# An antibody Fv against the helical face of FliS

The binder covers a helical surface of FliS, a flagellar secretion chaperone from Clostridia. A hydrophobic patch of leucine, valine and methionine lies among charged side chains, and the site continues along a largely polar stretch that includes an isoleucine.

Target sequence: MQNPYEKYRQQSVMTMTQGDMISLLYSELGDRLGKGLICLENKDYEGCNTAFKKAQEILTHLTATLDRKYEVADKLAALYDFFKYQIIQSNIRKEAGPVEEILPMIKELQEVFVQADKQVRIENSVG

Starting Fv: VH: EVQLVQSGAEVKKPGASVKVSCKASGYPIIISAIHWVRQAPGQGLEWIGGINLLLDKIIYRRKFQGRVTMTADTSTSTVYMELSSLRSEDTAVYYCARIRVSESSYWGQGTLVTVSS VL: DVQVTQSPSSLSASVGDRVTITCRSSQSILDDDGDASYSWYLHKPGKAPQLLIYEVSNRASGVPDRFSGSGSGTDFTLTISSLQPEDFATYYCMQQVGYRLTFGQGTKVEIK

This is the structural model for those sequences.
């Protein structure tokens, strides 16, 4: 039986704003990195490789969706390149450290976009 | 490893301005919001405002609107708070902080600003 | 502006006591599906504030399990199940909505 929450999440992605979609991608990125770390701890190197390669795909998608006319896009692209580098290093070396370093940074980015979206809604409702 | 280091104590006369610096190390400052919080003698913590370095978004508490300016220099990983038209009640320890809704927060050591005639 | 009120403003207690501090927001943020975040901080003179609890009930890294948080709506509680000598400090709740922060006035916990 499929998880009813997955169906609901898919529907939300189709109707969500750009900000909500980016936040879901950050959440999926964190989940894949977390799975990769668990696999690494258990010496499941094929599972680790699968999870980390999916994380790299998510970062490639995030980079491709950047609107480069804004200066913030260049800053984000540099951060996403750094994150991909750290994932590759962790996977090649089979060491948790590089991914453990970036995981809190990714969570902070997610919080920044969530908080920024909330602040915009607050400002619009007050006028 | 993550560290916020503030500029030193200052003594100012009423009507002057003060600019406090906050230098970050141990993480990419661009991904953080930096907040300024003060504590006057015998008083609680009071939020002044915050700057989102990634989005270049600045929010001030309404009480300070018009007297406070927050800026950043990402090349030196430094955030600044300038408070103008100082009064004796602005005497306080001023903190910069990386405050998150999640599992960690980091605070500078505090900067004592004394406003006296 | 939102106001956040703590109760009590001070208390005296002995090592081993159970301590409860409450925090009440003057406004509910219901229009945004309750998207406010609540945290608890510990503050000692001469030191920077230290995060204890985030998102109502989650302990920050390195915080002992004697600290717990709970609450919903406008009412939030910090509980210290068995007070230790290092716990005598001033405690602040903090509400965050977007980038705006609001601290409670503080609760000073003193040795009896």
């Amino acid at each position: 039986m499929q998880n009813p929450y997955e169906k609901y999440r898919q529907q939300s992605v189709m109707t969500m704003t750009q900000g909500d979609m980016i936040s879901l991608l950050y959440s999926e990125l964190g989940d894949r990195l977390g799975k990769g770390l668990i696999c690494l701890e258990n010496k499941d190197y094929e599972g680790c490789n699968t999870a980390f390669k999916k994380a790299q795909e998510i970062l490639t998608h995030l980079t491709a969706t950047l609107d480069r006319k804004y200066e913030v896009a260049d800053k984000l692209a540099a951060l996403y390149d750094f994150f991909k580098y750290q994932i590759i290093q962790s996977n090649i070396r089979k060491e948790a450290g590089p991914v453990e370093e970036i995981l809190p940074m990714i969570k902070e980015l997610q919080e920044v976009f969530v908080q920024a979206d909330k602040q915009v809604r607050i400002e619009n409702s007050v006028g | 490893e993550v560290q916020l280091v503030q500029s030193g104590a200052e003594v100012k006369k009423p009507g002057a301005s003060v600019k406090v610096s906050c230098k970050a190390s141990g993480y990419p400052i661009i991904i953080s919001a930096i907040h300024w919080v003060r504590q006057a003698p015998g008083q609680g913590l009071e939020w002044i405002g915050g700057i989102n370095l990634l989005l270049d978004k600045i929010i001030y508490r309404r009480k300070f609107q018009g007297r406070v300016t927050m800026t950043a220099d990402t090349s030196t990983s430094t955030v600044y708070m300038e408070l103008s038209s100082l009064r004796s009640e602005d005497t306080a320890v001023y903190y910069c902080a990386r405050i998150r809704v999640s599992e960690s927060s980091y605070w500078g050591q505090g900067t004592l600003v004394t406003v006296s005639s | 502006d939102v106001q956040v009120t703590q109760s009590p403003s001070s208390l005296s207690a002995s090592v081993g006591d159970r301590v409860t501090i409450t925090c009440r927001s003057s406004q509910s943020i219901l229009d945004d599906d309750g998207d406010a975040s609540y945290s608890w901080y510990l503050h000692k003179p001469g030191k920077a504030p230290q995060l204890l609890i985030y998102e109502v009930s989650n302990r920050a890294s390195g915080v002992p399990d004697r600290f717990s948080g709970s609450g919903s709506g406008t009412d939030f509680t910090l509980t210290i199940s068995s007070l230790q000598p290092e716990d005598f400090a001033t405690y602040y709740c903090m509400q965050q909505v977007g980038y705006r922060l609001t601290f409670g006035q503080g609760t000073k916990v003193e040795i009896k």

All structures here are computed, and each edit's effect is inferred from those predictions rather than measured. Binder residues carry H: for the heavy chain or L: for the light chain, and target residues have no prefix. Numbering runs sequentially along each chain.

## CDR-H1, CDR-H2 and the surface around K75

Round 1 makes H:I29->T in CDR-H1, where the isoleucine has no consistent contact with FliS. The prediction flags a possible affinity gain, and the edit is carried forward. The threonine finds no steady partner either, but H:I31 now lies against E108, while H:V101 gains a backbone hydrogen bond to E111 and contact with Q115. The benefit is probably indirect, through how the loops settle.

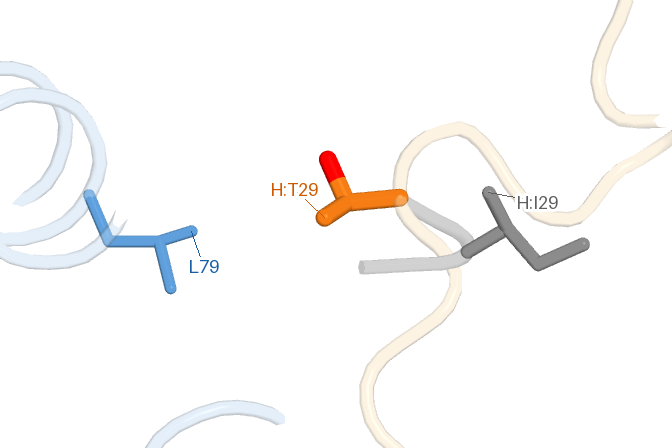
H:I29->T beside L79, with the old side chain gray, the new one orange and the target blue. The close-ups each come from a single predicted structure, whose polar contacts are dashed; the description keeps to bonds found in a majority of the models.

Round 2 combines H:L53->Q + H:L54->W + H:R100->H. In CDR-H2, H:L53 makes a backbone hydrogen bond to K75, and H:L54 rests on K75 and L76. In CDR-H3, H:R100 touches E108 and forms a salt bridge with E111. The set is expected to weaken binding greatly and is dropped. No reliable placement emerges for the variant. Crowding by tryptophan or loss of the arginine's charge could be responsible, but the edits cannot be separated.

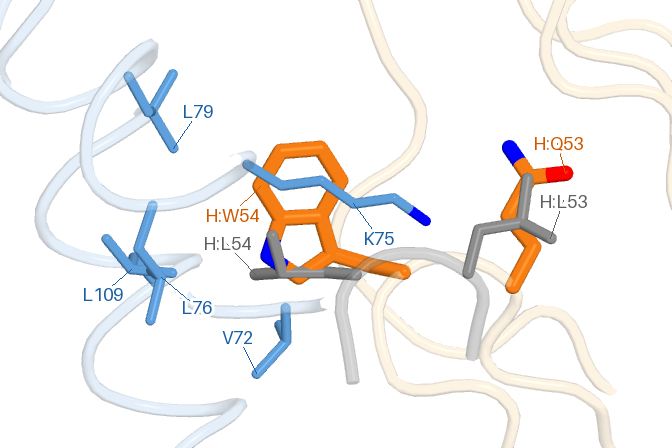
H:L53->Q + H:L54->W with V72, K75, L76, L79 and L109.

Round 3 tries H:L54->V, shortening the leucine that meets K75 and L76. Relative to the best design so far, it weakens the modelled association, so leucine stays. Valine touches L109 instead, and the loop loses the H:L53 hydrogen bond along with the salt bridges from H:D56 to K75 and H:K57 to E123. Leucine's reach may hold CDR-H2 where those bonds can form.

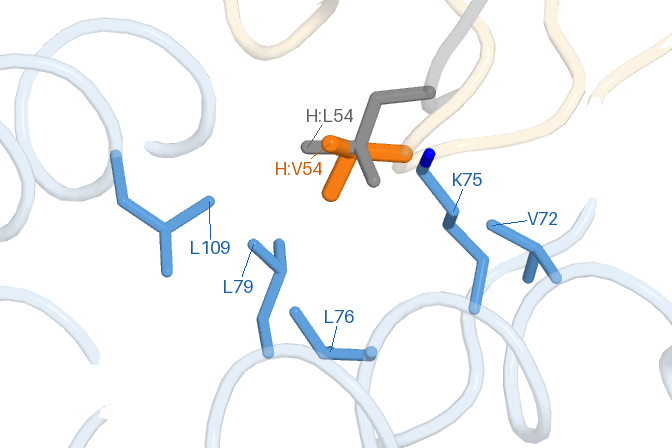
H:L54->V among V72, K75, L76, L79 and L109.

## The light chain around K118 and I122

Round 4 joins H:T29->I + L:V97->L + L:R100->I. The threonine has no regular target partner, while in CDR-L3 L:V97 sits against I122 and L:R100 grazes Q119. In the prediction the combination seems to hurt binding, and it is set aside. Contacts at the edited positions stay the same, but H:L53 and H:D56 lose their bonds to K75. H:D56 also leaves the like-charged E71, and H:K57 picks up M1. Undoing round 1 is a plausible cause, though it is not isolated here.

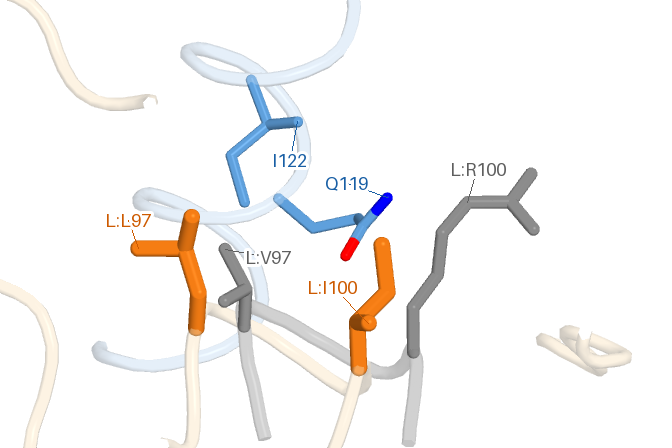
L:V97->L + L:R100->I beside Q119 and I122.

Round 5 makes L:G34->D at a CDR-L1 glycine that only skims K118. The computed result flags a possible gain in affinity, and the aspartate is kept. It too only skims K118, so no new salt bridge accounts for the result. Nearby, L:I29 now meets I122, and L:L30 meets R121 and I122. Replacing a flexible glycine may favor a loop shape that presents these hydrophobic side chains.

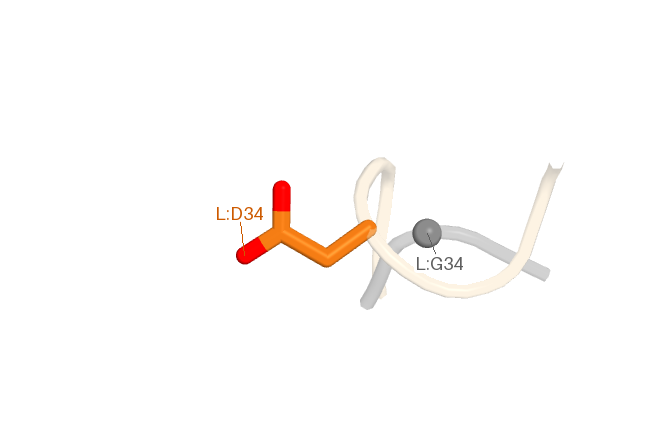
L:G34->D, with no target residue near enough to be drawn.

Round 6 takes L:V97->L alone, at the valine touching I122. It is expected to leave binding about as is, and valine remains. Leucine makes the same contact, so either aliphatic side chain appears to serve. This suggests that the loss in round 4 involves the other edits.

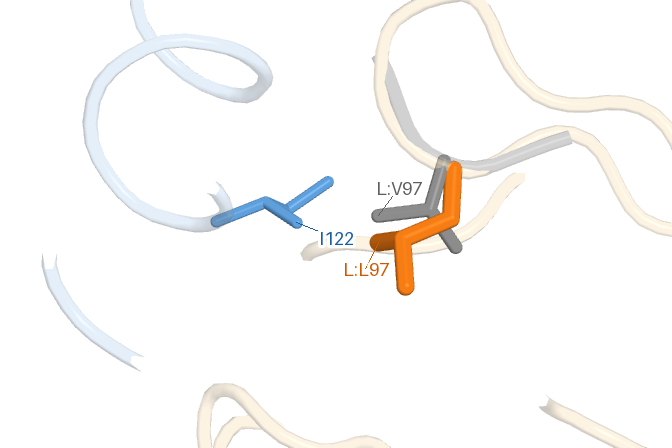
L:V97->L next to I122.

## The heavy chain along the hydrophobic patch and its borders

Round 7 combines H:I31->H + H:N52->F + L:D35->W. H:I31 lies against M105, E108 and L109, and H:N52 in CDR-H2 brushes V112. L:D35 in CDR-L1 has a backbone hydrogen bond to K118 and a salt bridge with R121. Against the best design so far, the predicted association is far weaker, and none of the edits is kept. The variant's position is too uncertain for contacts to be read. A polar ring on the hydrophobic patch, added bulk and a lost charge pair are all possible causes.

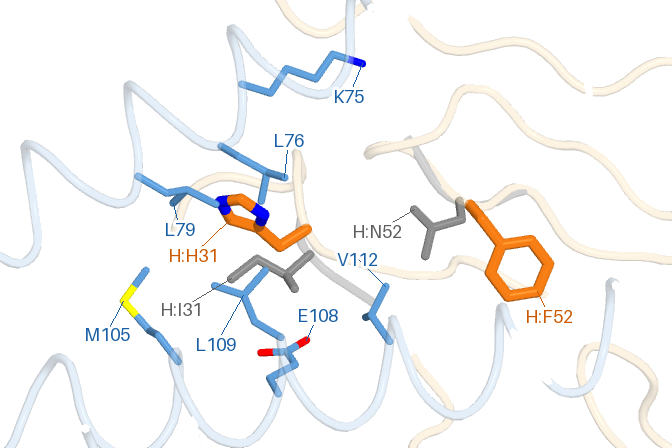
H:I31->H + H:N52->F laid onto the earlier design's pose, with K75, L76, L79, M105, E108, L109 and V112.

Round 8 makes H:L53->E, where leucine has a backbone hydrogen bond to K75. The edit seems to hurt predicted binding and is dropped. Glutamate keeps that bond but forms no salt bridge with the lysine. Across the interface, L:I29 loses I122, L:L30 loses R121, and L:D35 loses its hydrogen bond to K118. The Fv may shift as a whole, since the local contacts do not explain the result.

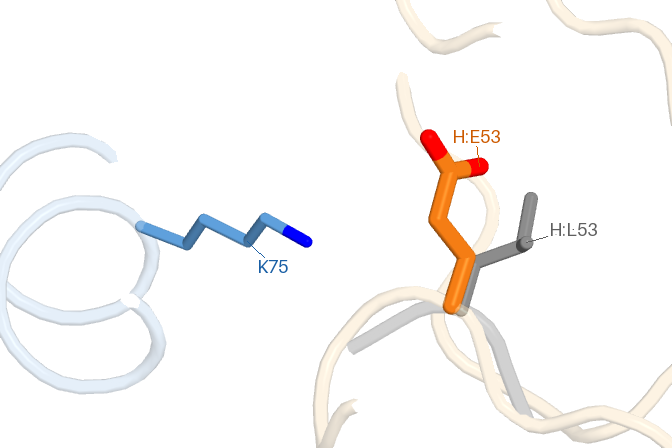
H:L53->E beside K75.

Round 9 tries H:S32->D in CDR-H1, where serine nestles against E108 and hydrogen-bonds to it through both backbone and side chain. The prediction flags a possible large affinity loss, so serine stays. The variant has no dependable bound structure. The likely reason is repulsion, as a carboxylate replaces a hydrogen-bond donor right beside a glutamate.

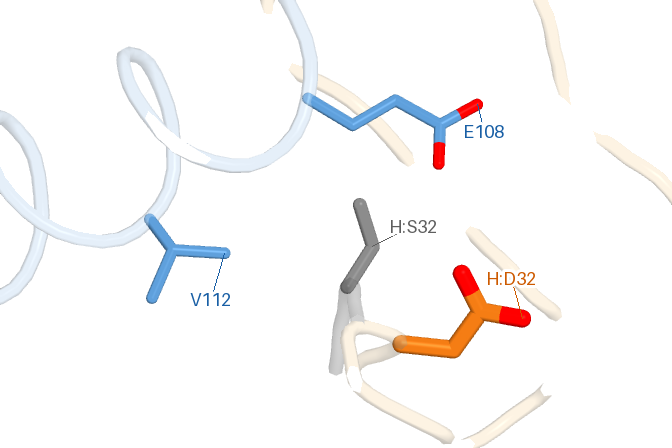
H:S32->D with E108 and V112.

Round 10 makes H:I59->T at a CDR-H2 isoleucine resting on Q119. It is expected to weaken binding and is not kept. Threonine holds no lasting contact. Although H:I30 gains K75 and L79, H:S32 loses its packing and backbone bond with E108, and H:K57 loses its salt bridge with E123. The larger nonpolar side chain probably helps brace the loop on Q119.

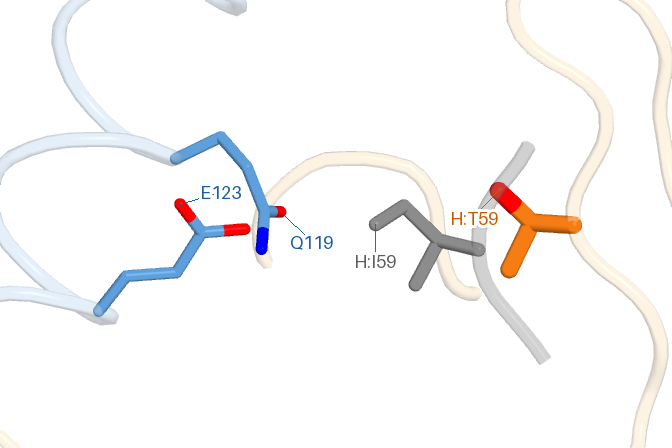
H:I59->T near Q119 and E123.

Round 11 applies H:I31->Y to the isoleucine touching M105, E108 and L109. Compared with the best design so far, it weakens the computed association, and isoleucine remains. Tyrosine keeps those partners and adds L79, but the same CDR-L1 contacts disappear as in round 8, with L:I29 moving to V126. The ring may fit locally at the cost of tilting the light chain.

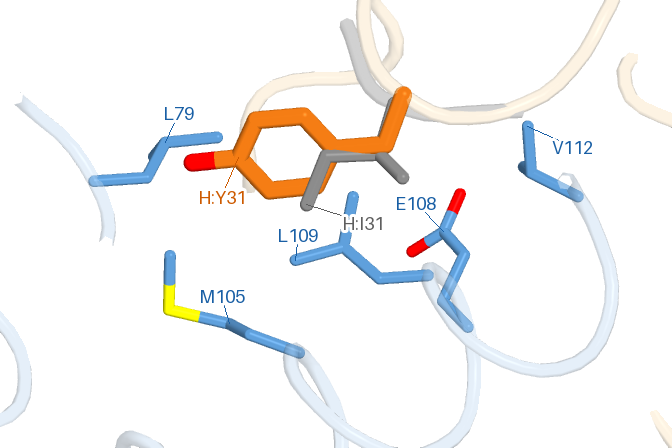
H:I31->Y among L79, M105, E108, L109 and V112.

## Both chains along the stretch from M105 to E123

Round 12 joins H:P28->N + H:N52->V + L:R100->I. The old residues make only glancing contact, with M105, V112 and Q119 respectively. In the prediction the set seems to help binding, and all three edits are carried forward. L:I100 now sits against I122, while H:N28 just reaches L79 and M105 and H:V52 still only brushes V112. H:I30 gains K75, H:S32 loses its packing and backbone bond with E108, and L:Y99 loses A116. More hydrophobic cover on I122 may contribute, but L:I100 lacks that contact in round 4, and no single edit can take the credit.

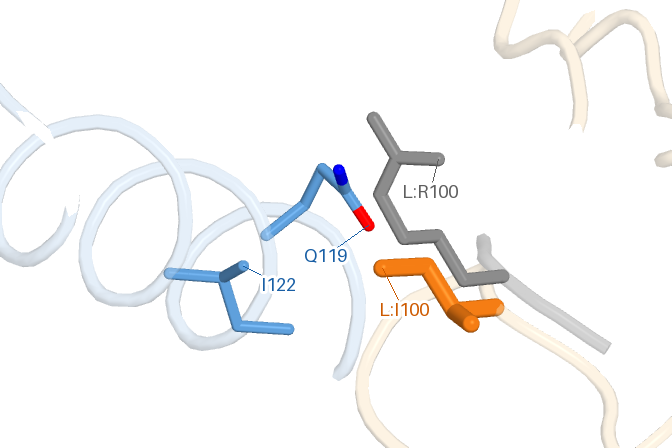
L:R100->I beside Q119 and I122.

Round 13 makes H:R98->K at a CDR-H3 arginine that forms a salt bridge with E108. The prediction flags this as possibly neutral for affinity, and arginine stays. Lysine preserves the bridge, which suggests that positive charge matters more here than the group carrying it.

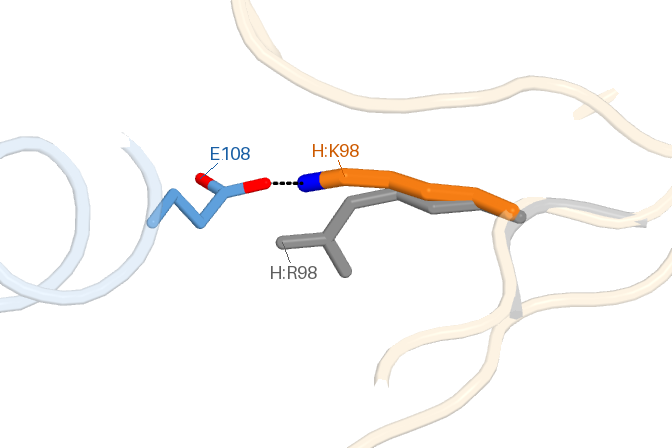
H:R98->K next to E108.

Round 14 combines H:K57->I + H:R98->Y + L:G98->Y. H:K57 and H:R98 form salt bridges with E123 and E108 respectively, and L:G98 in CDR-L3 makes a backbone hydrogen bond to Q115. The set is expected to weaken binding sharply and is dropped. The modelled complex is too uncertain to interpret. Removing the charge pairs or putting a ring in a glycine's space could each be costly.

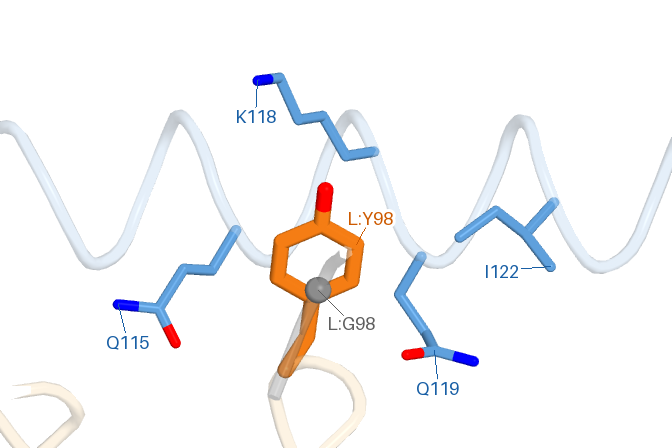
L:G98->Y with Q115, K118, Q119 and I122.

## The whole interface

The best design overall comes from round 12 and carries H:P28->N + H:I29->T + H:N52->V + L:G34->D + L:R100->I. Its predicted binding is far better than that of the start, and its interface is modelled with confidence.

Final Fv: VH: EVQLVQSGAEVKKPGASVKVSCKASGYNTIISAIHWVRQAPGQGLEWIGGIVLLLDKIIYRRKFQGRVTMTADTSTSTVYMELSSLRSEDTAVYYCARIRVSESSYWGQGTLVTVSS VL: DVQVTQSPSSLSASVGDRVTITCRSSQSILDDDDDASYSWYLHKPGKAPQLLIYEVSNRASGVPDRFSGSGSGTDFTLTISSLQPEDFATYYCMQQVGYILTFGQGTKVEIK

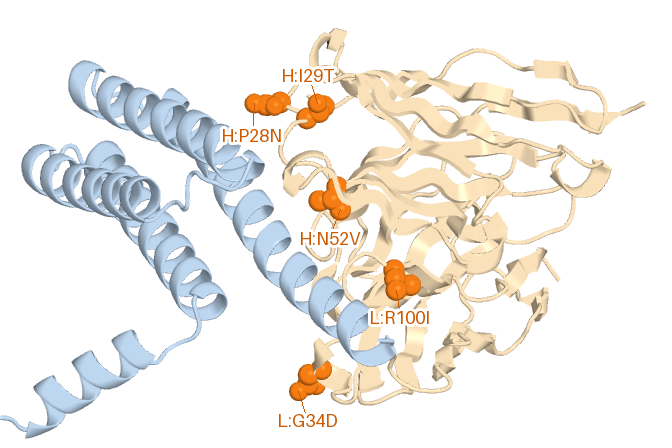
The final complex, with FliS pale blue, the binder pale orange and side chains that differ from the start as orange spheres.

The predictions favor medium-sized aliphatic side chains on the hydrophobic patch: isoleucine over tyrosine at H:31, and leucine over valine at H:54. They also prefer leucine to glutamate at H:53, and isoleucine to threonine at H:59.

The acidic E108 and E111 are best met by donors and positive charge, from H:S32, arginine or lysine at H:98, H:R100 and H:S102. The salt bridges from H:K57 to E123 and L:D35 to R121, and the hydrogen bonds of L:Y99, extend the modelled interface. Of these positions, only H:32 and H:98 are tested alone.

Around I122, the predictions favor aliphatic cover from the light chain, with valine or leucine at L:97. H:T29 and L:D34 appear worth keeping despite little direct contact. The clearest thing to avoid is an acid at H:32, and combinations that add aromatic bulk while removing salt bridges are also predicted to fare very poorly.